Fitting a helical minibinder to a hydrogenase maturation protease

Exposed hydrophobic side chains are best covered by nonpolar partners, while glycine-rich loops offer mostly backbone, whose polar groups need hydrogen bonds when buried. This site on hydrogenase 2 maturation endopeptidase from Bacteroidales presents both, so a binder must exclude water without stranding polar atoms.

The target sequence: MKDILILGIGNLVLKDEGVGIHIIHRLEQMQLPEGVDILDGGTGGIFLIGTLQQYRHIIMIDATLDSLPPGTVRRIKPRFSIDYPLLLSAHEIGLKDMIDAMILQDNIPDIELIVVTAKDIQEIGMELSPDVKKSMNNIIELIYDIINEIRCKQLNFGREIMYRVKP

The starting binder, 81 residues in two helices: SDEIEEIREIFRRQRREQYARNRGEFKRIVDEMSESIETEEDREALRRQIELFDDFEERMQRQDKRVERQFEELLERERRQ

Predicted starting complex, target first:
Amino acid sequence: MKDILILGIGNLVLKDEGVGIHIIHRLEQMQLPEGVDILDGGTGGIFLIGTLQQYRHIIMIDATLDSLPPGTVRRIKPRFSIDYPLLLSAHEIGLKDMIDAMILQDNIPDIELIVVTAKDIQEIGMELSPDVKKSMNNIIELIYDIINEIRCKQLNFGREIMYRVKP
Amino acid sequence: SDEIEEIREIFRRQRREQYARNRGEFKRIVDEMSESIETEEDREALRRQIELFDDFEERMQRQDKRVERQFEELLERERRQ
Repeated sequence: MKDILILGIGNLVLKDEGVGIHIIHRLEQMQLPEGVDILDGGTGGIFLIGTLQQYRHIIMIDATLDSLPPGTVRRIKPRFSIDYPLLLSAHEIGLKDMIDAMILQDNIPDIELIVVTAKDIQEIGMELSPDVKKSMNNIIELIYDIINEIRCKQLNFGREIMYRVKP
Repeated sequence: SDEIEEIREIFRRQRREQYARNRGEFKRIVDEMSESIETEEDREALRRQIELFDDFEERMQRQDKRVERQFEELLERERRQ
């Protein structure tokens, strides 16, 4: 069982819909902590299930359309597929179907979702809108915060087991 | 323009790669589930999984057609200028 996967979802040729992919490309230029993998998932949706199920933890980045200002970054810890619907993805058909399929298999990883409010989707272009582009550093910082939280829980769990066995 | 055509070529390459990866994952998952079949419930689960894959691929194809139409509209608009 692998540890942490950072998954970018989106369509690179449709402006803000590509924000998840742009994040993956930025991370490729950075040195990641040990046990952290990255994946450009594109629009693979349900076909990503087998890969996702190899990991304990998934950090997923996707664009959404909602009433918040473009570039708004939110962290969501979804419990059920209903937590994902229209607020979570400009590519709605991929994310919900993926969660439903993993629930059907009784094999769903621990998922953290980072959602970025888009301005320009469904328009041809490789560039992010200015407000979404400005949010990229905030998204990366949040990714590292989540990684650190996961690693702190792993260390605390190990200490508790050692306490129970030793004394 | 040359820029729009270049982006269209990137899109088409990414779509070909995505469908190829999807076919590989589909085969791998179906093969693994088929090896584990022991009950009629197992067969029903496999059938439902295949239906989900088929439904999703159809949605992908519809979305891809919409994006191709957008490229065609942009190229036509530029020719009129």

However plausible, all structures and binding effects here are computed, not measured. Each round mutates the working design, the best binder so far, and is compared with it.

Round 1 tries Asn22Met/Arg59Asp/Leu74Val. Originally, Asn22 touches target Phe47, Arg59 forms a salt bridge with target Asp97, and Leu74 meets target Ile124. The calculation disfavors the set. Met22 and Val74 keep their partners, but the bridge disappears, and placing one acid near another probably contributes to the loss.

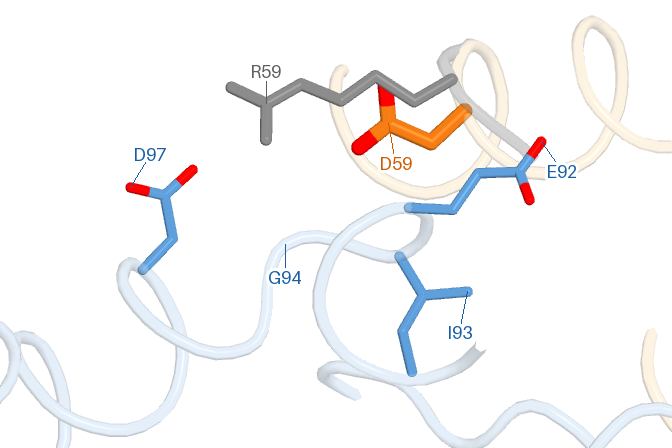
Arg59Asp near target Glu92, Ile93 and Asp97, with the old side chain gray, the new one orange and target residues blue. The close-ups each come from a single predicted structure, whose polar contacts are dashed; the text counts only contacts that most of the models share.

In round 2, Glu25Ala/Gln63Lys/Val67Leu replaces a glutamate against target Phe47, a glutamine with no lasting partner and a valine against target Leu14. This is expected to hurt. All three new residues make contacts, but binder Phe26 leaves target Phe47, suggesting that the additions disturb existing packing.

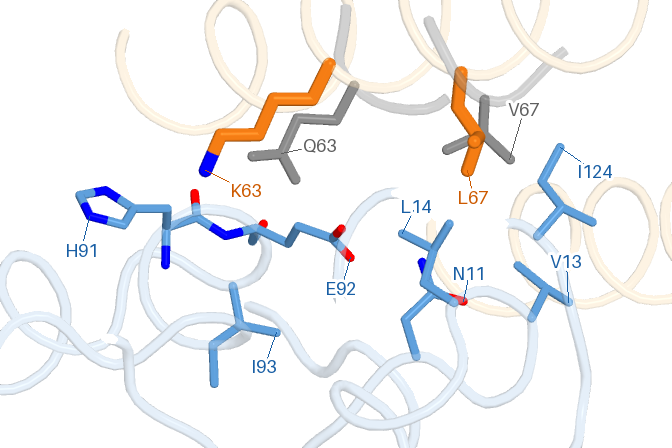
Gln63Lys/Val67Leu with target Leu14, His91, Glu92 and Ile124.

Round 3 tests Gln18Met, where the glutamine hydrogen-bonds to the backbone of target Thr43 and Gly44. Binding is predicted to weaken. Methionine touches target Thr43 and Phe47 but cannot replace those bonds, so this loop seems to need a polar partner.

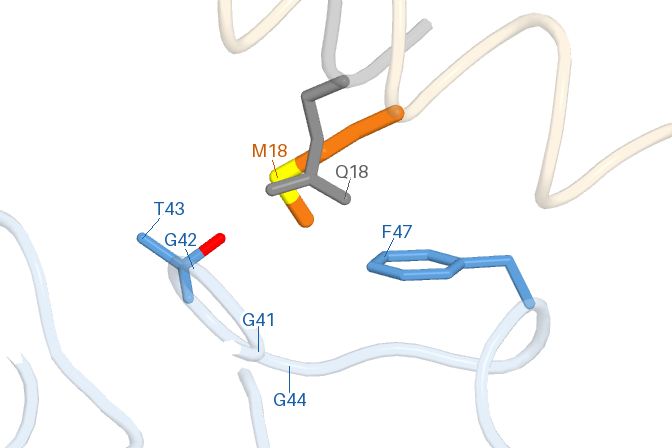
Gln18Met beside target Thr43, Gly44 and Phe47.

Round 4, Phe71Glu, changes a ring resting on target Ile124. The result is a predicted loss. Glutamate finds no stable partner, and the binder shifts, its Ile7 leaving target Val13 and Met126. The ring probably helps seat this end of the binder.

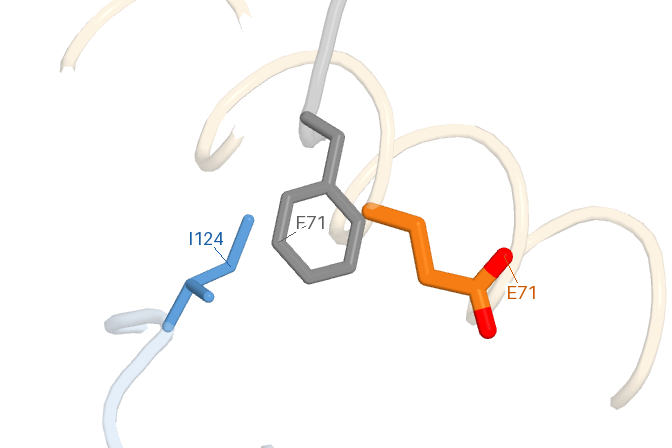
Phe71Glu next to target Ile124.

Round 5 makes Val67Tyr at the contact with target Leu14, and is predicted to destabilize the complex. Tyrosine still reaches that leucine, but binder Gln18 and Phe26 give up contacts, perhaps because its bulk alters how the helices sit.

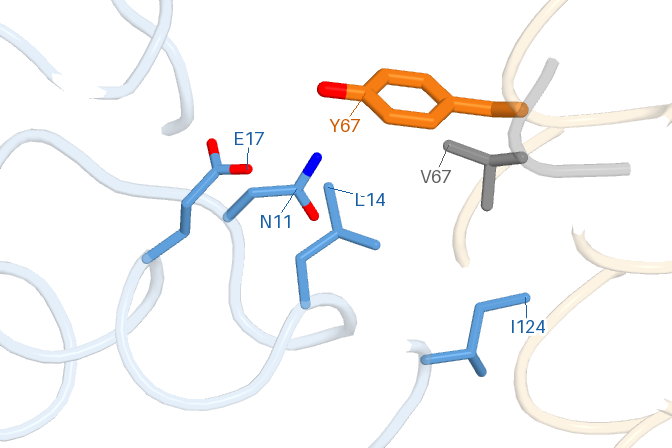
Val67Tyr among target Asn11, Leu14, Glu17 and Ile124.

Round 6 combines Arg28Ser/Phe53Met/Met60Ser. Phe53 lies against target Ile46 and Phe47, while Arg28 only grazes target Gly50 and Thr51, and Met60 target Thr43. The calculation favors the trio, which becomes the working design. Met53 keeps the ring's partners, and neither serine engages the target. Flexible methionine may fit better, but the contacts do not explain the gain, and no mutation can be credited alone.

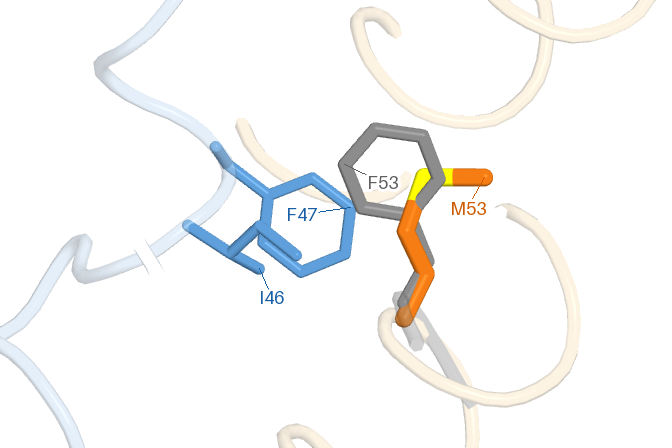
Phe53Met with target Ile46 and Phe47.

Round 7 introduces Gln63Met at a residue that now brushes target Leu14. Predicted binding is essentially unchanged, so glutamine stays. Methionine reaches target Glu92, a charged neighbor that probably offers it little.

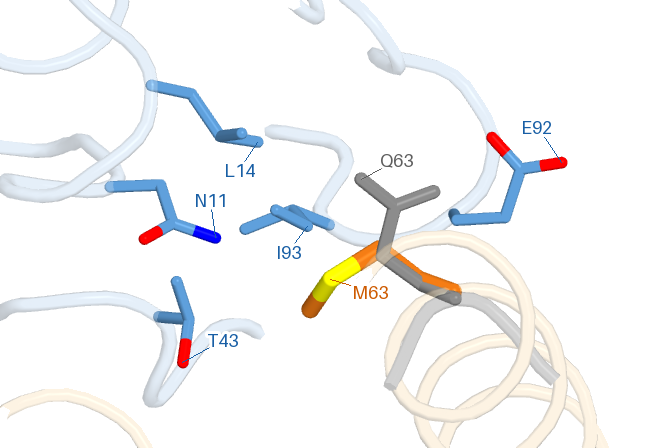
Gln63Met near target Leu14, Glu92 and Ile93.

In round 8, Phe26Met/Arg59Leu/Leu74Tyr alters the partners of target Phe47, Asp97 and Ile124, respectively. A large predicted loss follows. Met26 moves to target Ile46, Leu59 cannot form the salt bridge, and Tyr74 hardly reaches target Ile124. The costs plausibly accumulate across the interface.

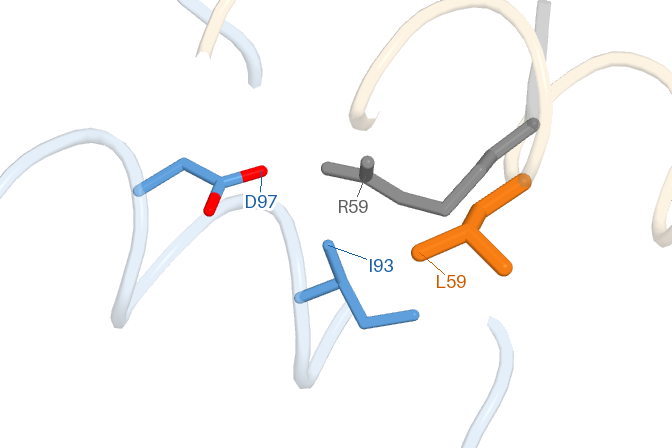
Arg59Leu beside target Ile93 and Asp97.

Round 9 applies Glu25Tyr to another neighbor of target Phe47. The calculation strongly disfavors it. Tyrosine covers target Ile46 and Phe47, but binder Phe26 and Met53 both lose the latter, as though the new ring crowds them out.

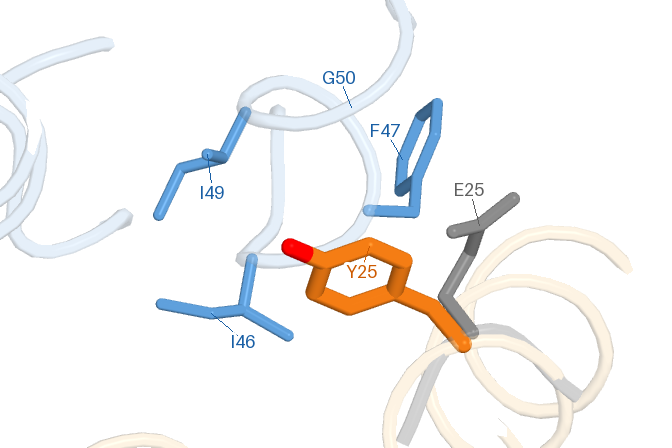
Glu25Tyr with target Ile46, Phe47, Ile49 and Gly50.

Round 10 is Ile7Phe/Phe11His/Glu57Phe. Ile7 spans target Val13 and Met126, Phe11 shares that valine, and Glu57 touches target Phe47. The set is expected to hurt. Phe7 retains only the methionine, while the others keep their partners. Poorer nonpolar cover for target Val13 is one possible cause.

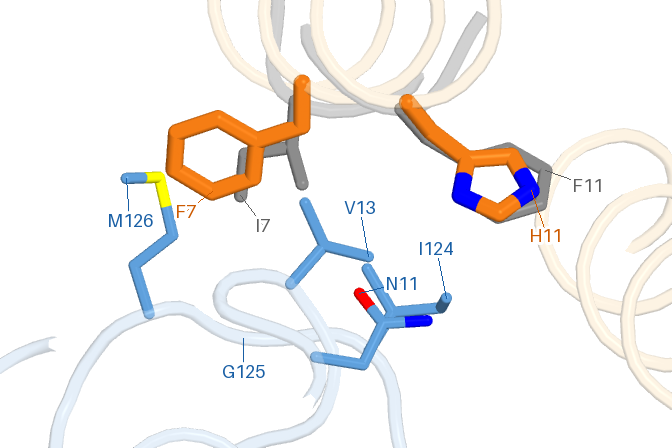
Ile7Phe/Phe11His near target Val13 and Met126.

Round 11 tries Gln49Ile, where the binder's glutamine skims a mostly nonpolar patch including target Ala101, Leu104 and Gln105. It is predicted to strengthen binding and is carried forward. Isoleucine settles against these residues, probably burying the patch better than a polar amide can.

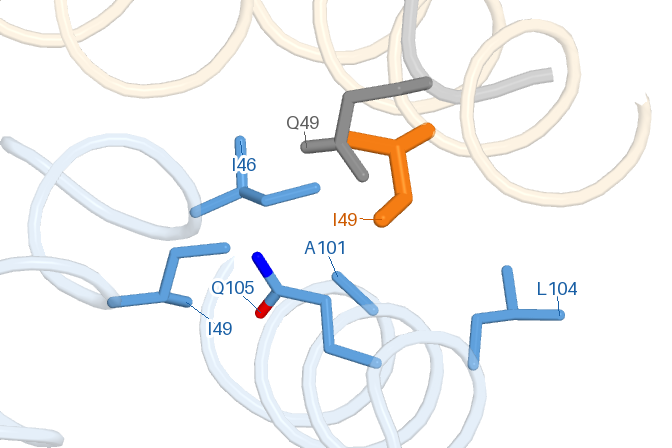
Binder Gln49Ile facing target Ala101, Leu104 and Gln105.

Round 12 makes Phe26Tyr/Val67Glu/Gln70Met. Phe26 contacts target Phe47, Val67 meets target Leu14, and Gln70 hydrogen-bonds to the backbone of target Gln122. The complex is predicted to be greatly destabilized. The binder shifts, Tyr26 and Glu67 lose those partners, and Met70 touches target Leu14 and Gln122 without the bond. Mismatched polarity at several positions is a likely explanation.

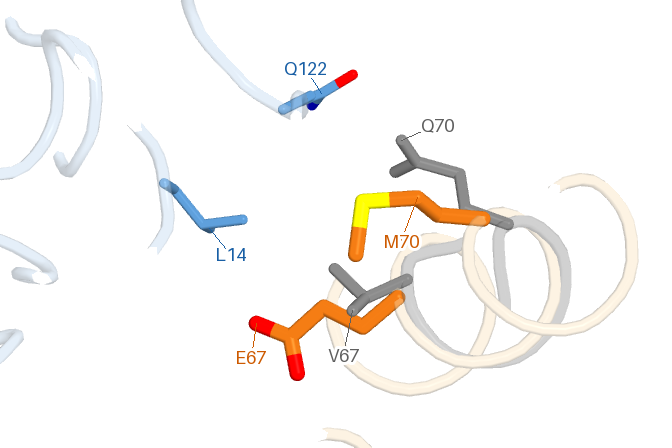
Gln70Met/Val67Glu near target Leu14 and Gln122, with the old binder overlaid on the new pose.

Round 13, Phe11Tyr, adds a hydroxyl to the ring on target Val13. The calculation is indifferent, and phenylalanine remains. Binder Arg15 loses its hydrogen bond to target Thr43, but the ring contact survives, which may be what matters here.

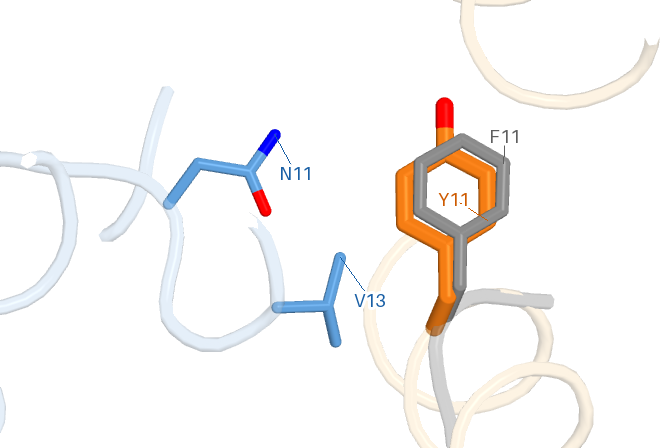
Phe11Tyr beside target Asn11 and Val13.

In round 14, Glu25Lys/Phe26Gln/Ile29Ala changes neighbors of target Phe47 and, at binder position 29, the partner of target Ile49. This brings a predicted loss. Lys25 and Gln26 still touch the ring, and the lysine hydrogen-bonds to target Thr51, but alanine falls short. The new bond apparently cannot repay the reduced hydrophobic cover.

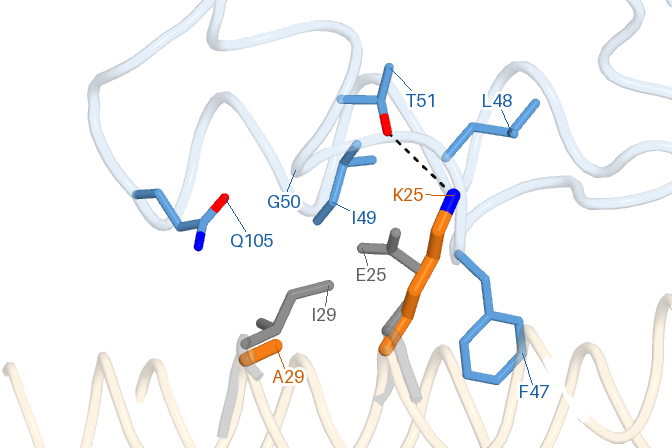
Glu25Lys/Ile29Ala with target Phe47, Ile49 and Thr51.

Round 15 tests Gln63Lys alone, replacing a glutamine without a consistent partner. The prediction is neutral, and the mutation is not kept. Lysine forms salt bridges with target Glu17 and Glu92, whose value may be offset by the cost of stripping water from the charges.

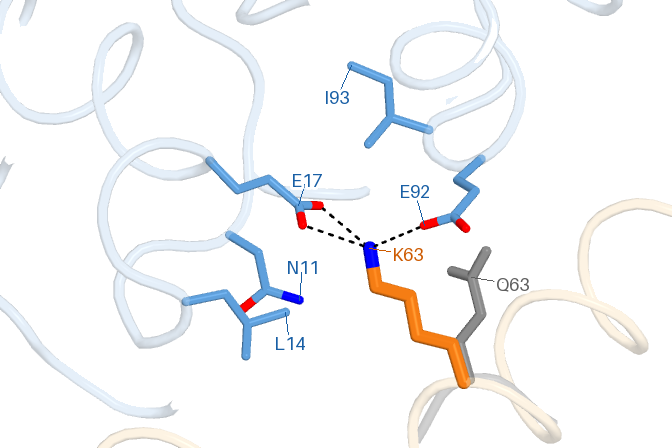
Gln63Lys near target Glu17 and Glu92.

Round 16 tries Ile49Phe/Phe56Leu/Phe71Ser. Binder Ile49 covers the patch around target Leu104, Phe56 lies across target Gly44 through Phe47 plus Ile93 and Gly94, and Phe71 meets target Ile124. Binding is predicted to weaken sharply. Phe49 turns to target Ile46 and Ala101, Leu56 retains only target Ile93, and Ser71 scarcely reaches its partner. Losing the broad ring at 56 probably matters, though its effect is not isolated.

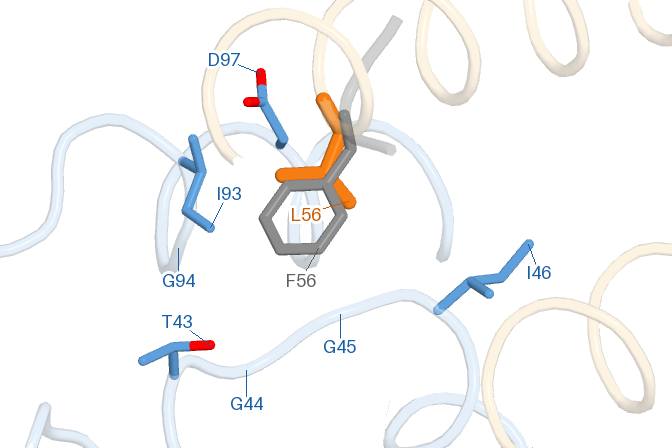
Phe56Leu among target Gly44, Gly45, Ile46, Ile93 and Gly94.

Round 17, Gln18Arg/Phe56Tyr/Arg59Lys, changes that same ring, the glutamine bonded to the backbone of target Thr43, and the arginine paired with target Asp97. Little net change is expected, so the working design stands. Arg18 and Tyr56 hydrogen-bond to target Thr43 and the ring keeps most of its packing, while Lys59 loses the bridge. Gains and losses may cancel.

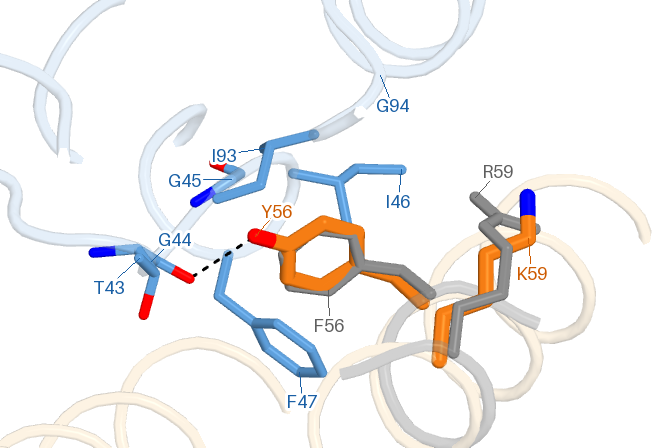
Phe56Tyr/Arg59Lys with target Thr43, Ile46, Phe47 and Ile93.

Round 18 isolates Gln18Arg at the contact with target Thr43 and Gly44. It is predicted to neither help nor hurt, and is not adopted. Arginine hydrogen-bonds to that threonine while binder Arg15 stops doing so, which looks like an even exchange.

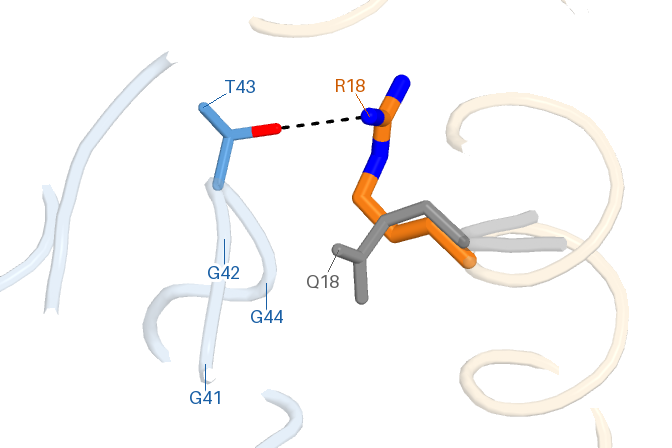
Gln18Arg along target Gly41, Gly42, Thr43 and Gly44.

The best design overall carries Arg28Ser/Gln49Ile/Phe53Met/Met60Ser, and the calculation strongly favors it over the start, with a confidently predicted interface.

Its sequence: SDEIEEIREIFRRQRREQYARNRGEFKSIVDEMSESIETEEDREALRRIIELMDDFEERSQRQDKRVERQFEELLERERRQ

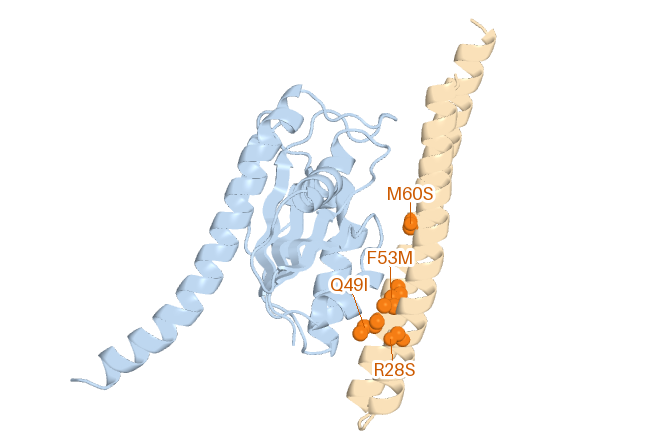
The final complex, with the target pale blue, the binder pale orange and side chains that differ from the start as orange spheres.

The predictions favor a binder that covers this target's hydrophobic patches with well-fitted side chains. At the center, that means an aromatic ring at 56 across the glycine-rich loop, with Phe26 and Met53 around target Phe47. On one flank, binder Ile49 supplies a branched aliphatic group for target Ala101 and Leu104. On the other, nonpolar Ile7, Phe11, Val67, Phe71 and Leu74 cover target Val13, Leu14, Ile124 and Met126.

The favored design also keeps hydrogen-bond donors at 18 and 70 for the target's loops, and Arg59 opposite target Asp97, although 59 and 70 are tested only in combinations. Position 63 appears tolerant. The predictions argue against large rings at 25 or 67, an acid at 71 and a nonpolar residue at 18, and more generally against adding contacts at the expense of the packing around target Phe47.